# Nanobody mutations against a Vagococcus DUF2187 domain-containing protein

Sequence of the target, a DUF2187 domain-containing protein from Vagococcus: MIGVNKDNVELGEKYNCKTSLLEREFSGTIIAKYENTCIVELLSCAFEDSQKALEYNNRFVIGFNDLA

Starting nanobody, numbered sequentially rather than by an antibody scheme: QVQLQESGGGLVAAGGSLRLSCAASGNVSNINTTGWYRQAPGKERELVASILDLDLTHYADSVKGRFTISRDNAKNTVYLAMASLKPEDTAVYYCAAQELIRSSGSGRGARWNHYWGQGTQVTVSS

This is the structural model for those sequences.
């Protein structure tokens, strides 16, 4: 089983994402990659997180270990 | 606009099963999250389960292991399979959906639209 890392993450592809900034996992697309993190643009999230997501402009810094 | 139509509610004995359906119609391509809420008499409406566009699912602690949310994209329908029902599950169950609206033409911000069904009664007798 191969985990998600910089080498297998693809820009524009969808992933399930974890962040401590929201109550639950969300899904989004990768819009930039860096050495240890990426920027994810949110596509969908739990109902209770929708307003919080807007506060972060629907973009999150996500470590590769928090992608699936 | 999006319309949500629930079905599948009814009366069932404790320990029994039901499957609720939520059919979506209208401009359904923009729906990001669909789920189920319930409201028992005298209580606030609470989230039961939700499903996101990569089939990521969430459940309330009170229903984990007993309820399963699923989706049939060909029918634009989300299901809630309810097993091991308890009298405490008695409530009106509402289908809910949300879509993220992005303002590309004006260059500003995003917002959420929320949609609700009319509700379907589930009654679990002891």
């Amino acid at each position: 089983m191969i985990g998600v890392n910089k080498d297998n993450v693809e820009l524009g592809e969808k992933y399930n994402c974890k962040t401590s900034l929201l109550e639950r996992e969300f899904s989004g697309t990768i819009i930039a990659k860096y050495e240890n993190t990426c920027i994810v643009e949110l596509l969908s999230c739990a109902f209770e997180d929708s307003q919080k997501a807007l506060e972060y402009n629907n973009r999150f810094v996500i470590g590769f270990n928090d992608l699936a | 606009q999006v319309q949500l139509q629930e079905s599948g509610g009814g009366l069932v004995a404790a320990g029994g099963s039901l499957r609720l359906s939520c059919a979506a119609s209208g401009n359904v391509s923009n729906i990001n999250t669909t789920g189920w809420y319930r409201q028992a008499p005298g209580k606030e409406r609470e989230l039961v389960a939700s499903i996101l566009d990569l089939d990521l699912t969430h459940y309330a602690d009170s229903v984990k292991g007993r309820f399963t949310i699923s989706r049939d994209n060909a029918k634009n329908t989300v299901y809630l399979a309810m097993a091991s029902l308890k009298p405490e599950d008695t409530a009106v169950y509402y289908c809910a959906a949300q879509e993220l609206i992005r303002s590309s033409g004006s260059g500003r911000g995003a917002r959420w639209n929320h949609y609700w069904g009319q509700g379907t009664q589930v009654t679990v007798s002891s």

All structures were predicted, and every binding outcome was computed from them rather than measured.

## The CDR2 tip and the neighboring loops

The first candidate carried p.Asp53Val in CDR2, where the aspartate had formed a salt bridge with target Lys14. It was predicted to bind better than the starting nanobody and became the reference. Val53 lay against target Leu43 and Ser44, and its backbone hydrogen-bonded to Ser44. Nonpolar contact with this strand was probably worth more than an ion pair that had to compete with water.

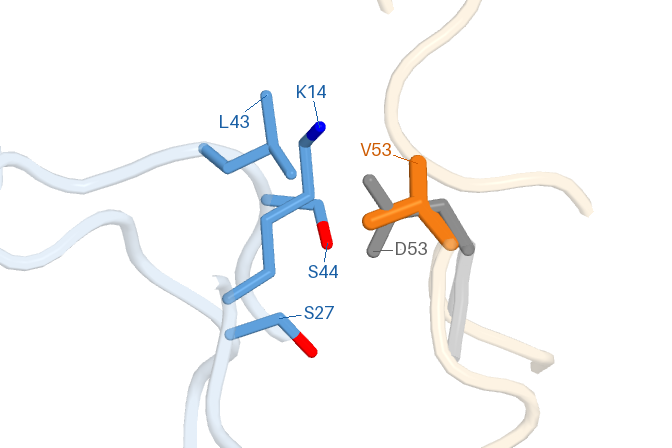
Binder p.Asp53Val with target Lys14, Ser27, Leu43 and Ser44, showing the old side chain in gray, the new one in orange and the target's residues in blue. These views use one predicted model apiece and draw its polar contacts as dashes; a bond that most other predictions lack is treated as absent in the text.

In CDR3, p.Gly107Arg replaced a glycine that had no consistent contact with the target. Computed binding stayed about level, and the reference was retained. The arginine found no partner either, while binder Arg102 lost its packing against target Glu41 and its hydrogen bond to the Leu42 backbone. Those contacts apparently contributed little.

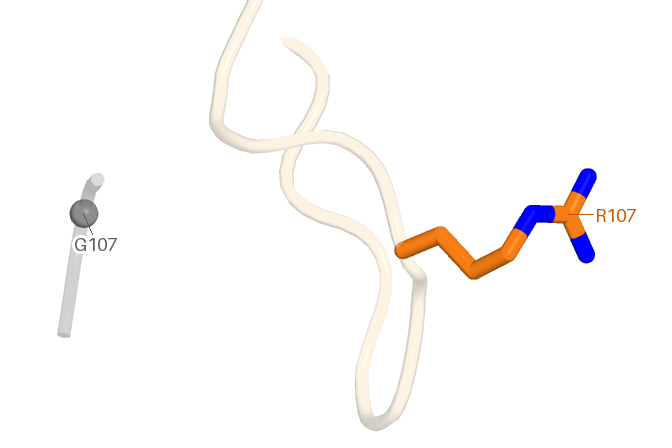
Binder p.Gly107Arg, with the old binder laid onto the new pose and no target residue near enough to draw.

The CDR1 mutation p.Gly35Tyr put an aromatic ring where the glycine had only grazed target Phe47. This candidate was predicted to bind far worse and could not be placed reliably on the target. Binder Thr33, Tyr37, Leu47, Ser50 and Ala96 already surrounded Phe47, so the tyrosine probably filled space that the target's ring needed.

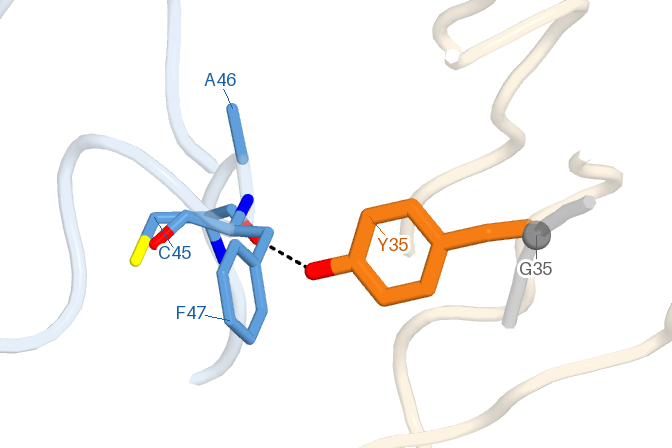
Binder p.Gly35Tyr with target Cys45, Ala46 and Phe47.

One candidate combined p.Asn32Gln and p.Thr33Met in CDR1 with p.Trp112Ser in CDR3. Asn32 had hydrogen-bonded to the backbone of target Leu43 and touched Ser44, while Thr33 had bonded to the Cys45 backbone and touched Phe47. Trp112 had covered target Leu42, Cys45, Ser50 and Leu54, with a hydrogen bond to the Ser50 backbone. Computed binding fell sharply, leaving no dependable model of the complex. Losing the large indole ring was a plausible cause, but the mutations could not be judged separately.

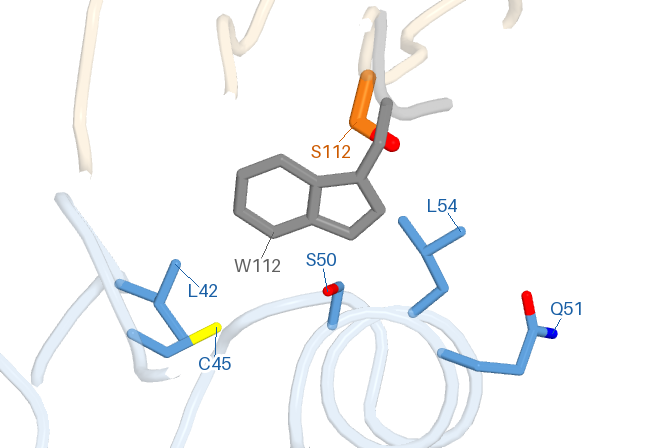
Binder p.Trp112Ser, laid onto the earlier design's pose, with target Leu42, Cys45, Ser50, Gln51 and Leu54.

Another brought together p.Leu54Ile in CDR2 with p.Ala97Pro and p.Ala110Leu in CDR3. Binder Leu54 had rested on target Lys14, Tyr15, Asn16 and Ser27. Ala97 had brushed target Phe47, and Ala110 had brushed target Leu54 and Asn58. The combination was predicted to bind much worse, and its position on the target was uncertain. Altered branching at 54, a constrained backbone at 97 or added bulk at 110 could each have disturbed the fit.

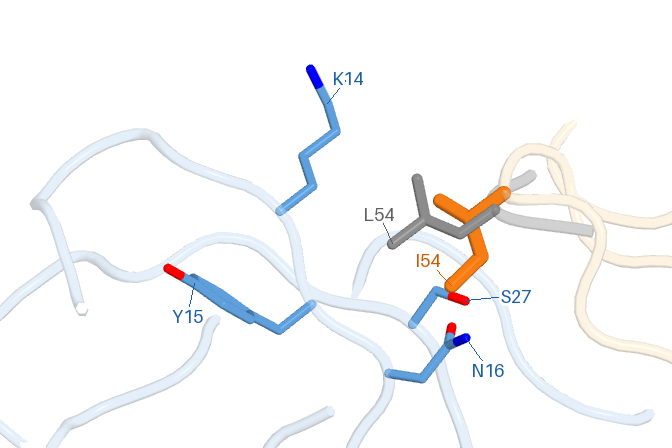
Binder p.Leu54Ile, laid onto the earlier design's pose, with target Lys14, Tyr15, Asn16 and Ser27.

## CDR3 and the surroundings of target Phe47

With p.Gly105Tyr, a large side chain was added at a CDR3 position that made no regular target contact. Computed binding hardly moved, so the mutation was not kept. Tyr105 also stayed clear of the target, suggesting that this part of the loop faced solvent.

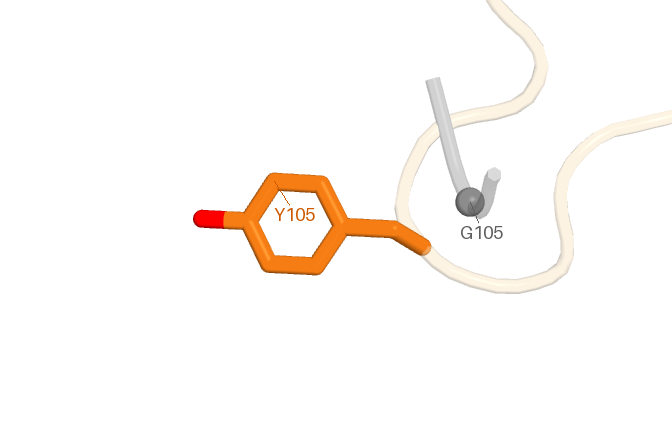
Binder p.Gly105Tyr, with no target residue close enough to be drawn.

The CDR2 mutation p.Ser50Asn enlarged a residue that had touched target Phe47. The candidate was predicted to bind about as well as the reference, which stood. Asn50 contacted target Ala46 and Phe47 and hydrogen-bonded to Glu48 and the Phe47 backbone. Binder Leu56 also reached target Phe26, and binder His58 gained packing and a hydrogen bond with target Glu25. The new polar contacts may only have repaid the cost of displacing water.

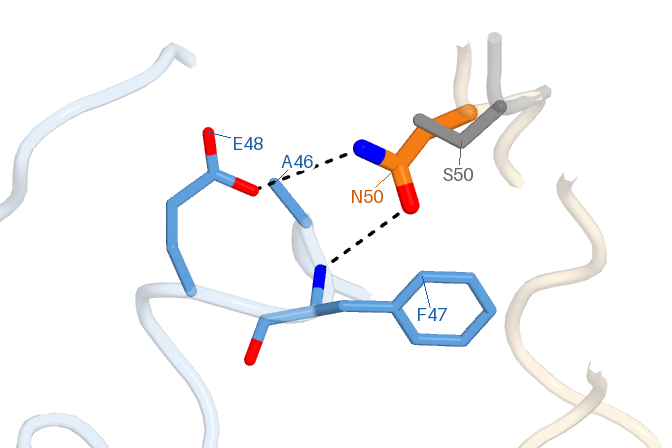
Binder p.Ser50Asn with target Ala46, Phe47 and Glu48.

On its own, p.Trp112Leu shrank the CDR3 residue that had spanned target Leu42, Cys45, Ser50 and Leu54. Computed binding went down, and the tryptophan was retained. Leucine still reached target Ser50 and Leu54 but lost Leu42, Cys45 and the hydrogen bond to the Ser50 backbone. Binder Val53 also parted from target Leu43, and binder Leu100 from target Asn58. A hydrophobic side chain alone seemed insufficient at a site suited to the indole's breadth and its NH donor.

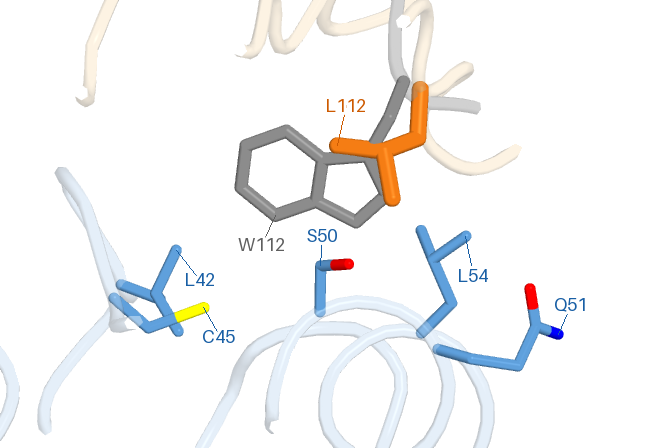
Binder p.Trp112Leu with target Leu42, Cys45, Ser50, Gln51 and Leu54.

The mutation p.Gly105Pro stiffened CDR3 at the glycine that lay away from the target. No appreciable change in computed binding followed, and the glycine stayed. The proline's backbone did form a hydrogen bond with target Arg59. Since glycine, tyrosine and proline fared alike, this position appeared to matter little.

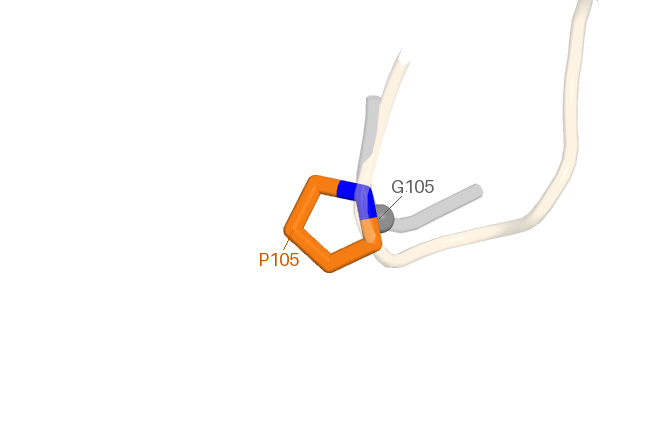
Binder p.Gly105Pro, with no target residue within drawing distance.

## CDR1 and CDR2 around target Ser44

In p.Leu52His, an imidazole ring replaced a CDR2 leucine that had nestled against target Phe26, Ser44 and Cys45. The candidate was predicted to bind far worse and yielded no trustworthy binding orientation. With no contacts to inspect, the cause was uncertain, though a rigid, flat ring may have fitted this recess poorly.

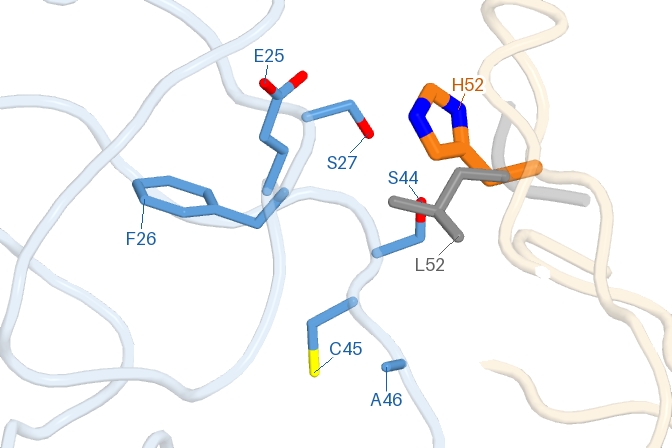
Binder p.Leu52His with target Glu25, Phe26, Ser27, Ser44, Cys45 and Ala46.

Next to it, p.Val53Ile extended the residue that touched target Leu43 and Ser44 and bonded to Ser44 through its backbone. Computed binding was essentially unchanged, and valine remained. Ile53 kept the packing and reached target Ser27, but lacked the backbone bond. Binder Asn32 gained contact with target Leu43, and binder Thr33 a hydrogen bond to target Ser44. Either branched, nonpolar side chain seemed adequate.

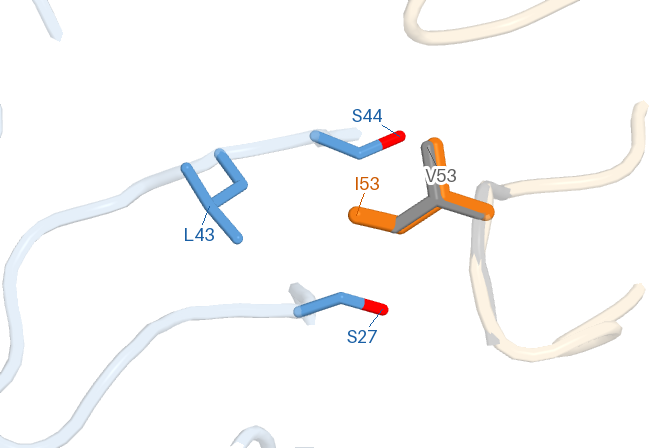
Binder p.Val53Ile with target Ser27, Leu43 and Ser44.

The mutations p.Asn32Ala, p.Thr33Asn and p.Ser50Glu were introduced together. Asn32 had bonded to the target Leu43 backbone and touched Ser44, Thr33 had bonded to the target Cys45 backbone, and both Thr33 and binder Ser50 had touched target Phe47. Computed binding went up, and all three entered the reference.

Ala32 kept only the Ser44 contact, while Asn33 preserved the threonine's interactions. Glu50 lay against target Ala46 and Phe47 and hydrogen-bonded to the Phe47 backbone, whereas binder Leu100 lost target Asn58. A closer fit along this stretch may have helped, but no single mutation could be credited, especially as Asn50 had made similar contacts without a gain.

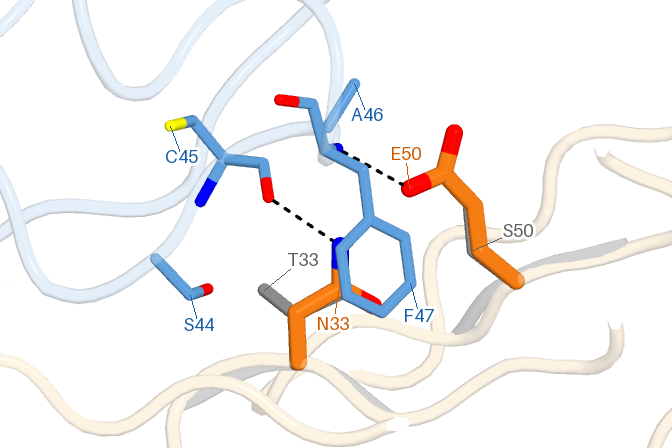
Binder p.Thr33Asn and p.Ser50Glu with target Ser44, Cys45, Ala46 and Phe47.

The newly installed alanine, which touched target Ser44, was then replaced in p.Ala32His. Computed binding dropped steeply, so Ala32 was kept. His32 contacted both target Leu43 and Ser44, and binder Leu56, His58 and His114 gained target Phe26, Ala46 and Phe47, respectively. However, binder Leu47 lost target Phe47 and binder Val53 lost target Ser44. The ring may have shifted the nanobody into a poorer fit at a site that had accommodated the smaller asparagine and alanine.

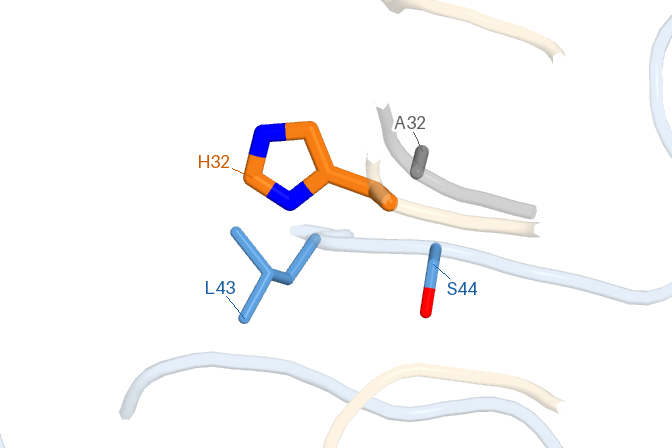
Binder p.Ala32His with target Leu43 and Ser44.

With p.Leu52Gln, an amide took the place of the leucine lying against target Phe26, Ser44 and Cys45. This candidate was predicted to bind better and became the reference. Gln52 still touched Ser44 and Cys45, and it hydrogen-bonded to target Ser44 and the Glu25 backbone. Unlike histidine, the flexible glutamine could presumably fit the recess while satisfying its polar groups.

Binder Leu56 picked up target Phe26, and binder His58 bonded to target Arg24. The Val53 backbone bond was lost, as were the contacts of binder Leu54 with target Asn16 and binder Ala96 with target Phe47.

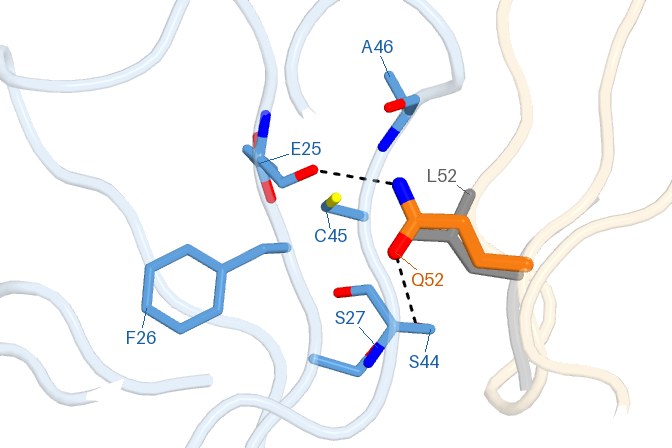
Binder p.Leu52Gln with target Glu25, Phe26, Ser27, Ser44, Cys45 and Ala46.

## The rim of the interface

The mutation p.Gly107Arg was tested on the updated reference, where the glycine still had no lasting target contact. Computed binding again showed no clear change, and the mutation was dropped. Arg107 now lay near the like charge of target Arg59, and binder Ala96 regained target Phe47. Any repulsion was probably softened by surrounding water.

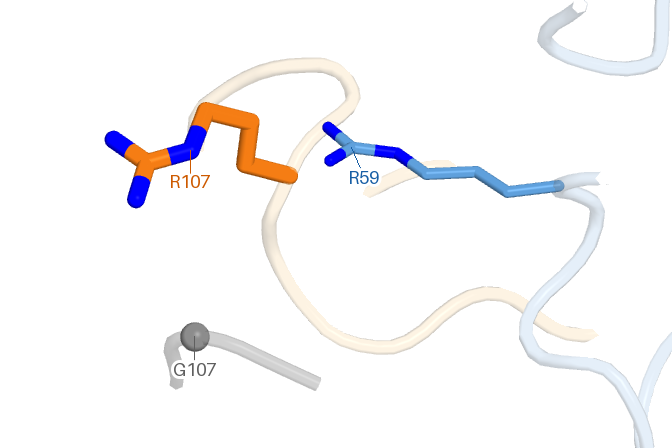
Binder p.Gly107Arg beside target Arg59, with the old binder laid onto the new pose.

In CDR1, p.Asn30Gly removed a side chain that did not consistently reach the target. The candidate was predicted to bind much like the reference and was not adopted. Gly30 made no stable contact either, consistent with a position outside the binding surface.

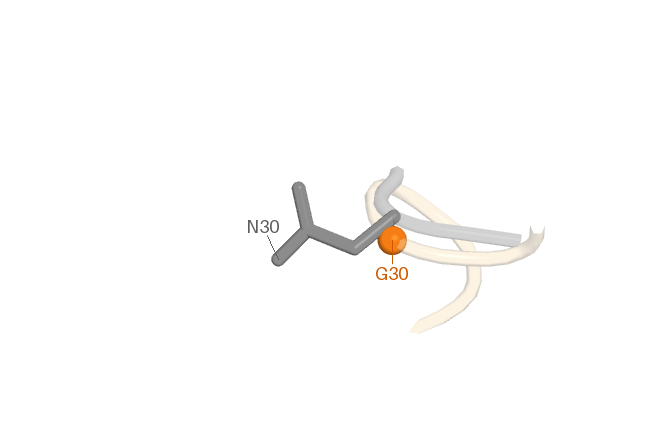
Binder p.Asn30Gly, with no target residue near enough to appear.

At the CDR2 tip, p.Val53Pro replaced a valine that by then touched only target Leu43. Computed binding declined, and Val53 was retained. Proline contacted target Ser44 instead, while binder Gln98 recovered a hydrogen bond to the target Cys45 backbone. Valine and isoleucine had both reached Leu43, so losing that nonpolar contact, or constraining the loop, was a likely explanation.

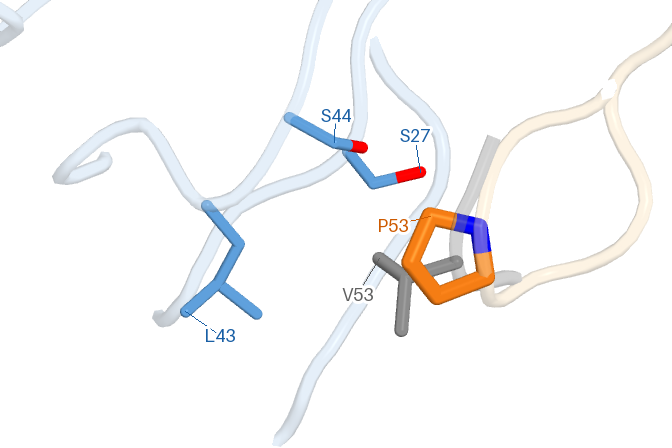
Binder p.Val53Pro with target Ser27, Leu43 and Ser44.

The CDR3 mutation p.His114Tyr lengthened a residue that had only skimmed target Ser50. Computed binding held about steady, leaving the reference in place. Tyr114 hydrogen-bonded to target Ser50, binder Ala96 touched target Phe47, and binder Gln98 bonded to the target Cys45 backbone. These added contacts did not explain the lack of a gain.

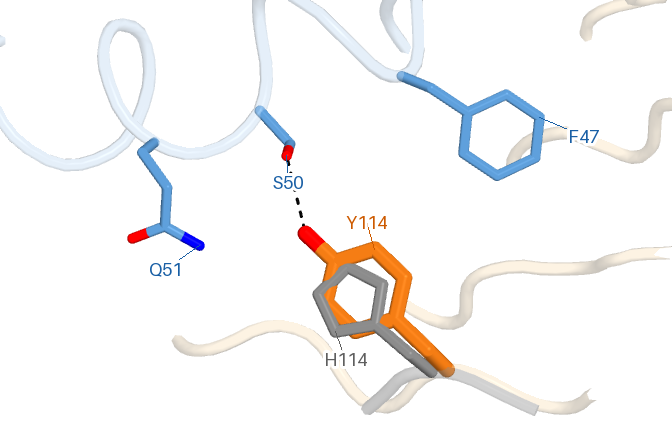
Binder p.His114Tyr with target Phe47, Ser50 and Gln51.

## What the predictions favor

The best design carried p.Asn32Ala, p.Thr33Asn, p.Ser50Glu, p.Leu52Gln and p.Asp53Val. It was predicted to bind far better than the starting nanobody, with a confidently modelled interface.

Final sequence: QVQLQESGGGLVAAGGSLRLSCAASGNVSNIANTGWYRQAPGKERELVAEIQVLDLTHYADSVKGRFTISRDNAKNTVYLAMASLKPEDTAVYYCAAQELIRSSGSGRGARWNHYWGQGTQVTVSS

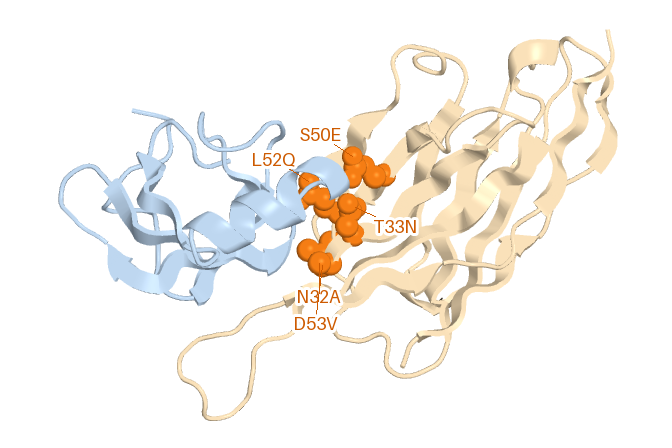
The whole final complex, with the target in pale blue, the binder in pale orange and side chains that differ from the start as orange spheres.

The predictions favored a binder that enclosed target Phe47, here with Asn33, Tyr37, Leu47, Glu50 and Gln98, while glycine at 35 left room for the ring. They also favored tryptophan at binder position 112, covering target Leu42, Cys45, Ser50 and Leu54 and bonding to the Ser50 backbone.

Around target Ser44, the preferred binder residues were a small one at 32, a flexible glutamine at 52, and valine or isoleucine at 53 against target Leu43. Polar side chains at 33 and 50 bonded to the target backbone at Cys45 and Phe47, although Asn33 and Glu50 were supported only together with Ala32. Binder Leu54, Leu56 and His58 extended the interface over target Lys14, Asn16 and Arg24 to Ser27, but were never varied individually.

The predictions argued against bulky rings at binder positions 32 and 35, histidine at 52, aspartate or proline at 53, and a smaller residue at 112. Mutations at 30, 105, 107 and 114 offered no computed advantage, and extra contacts alone were an unreliable sign of a better design.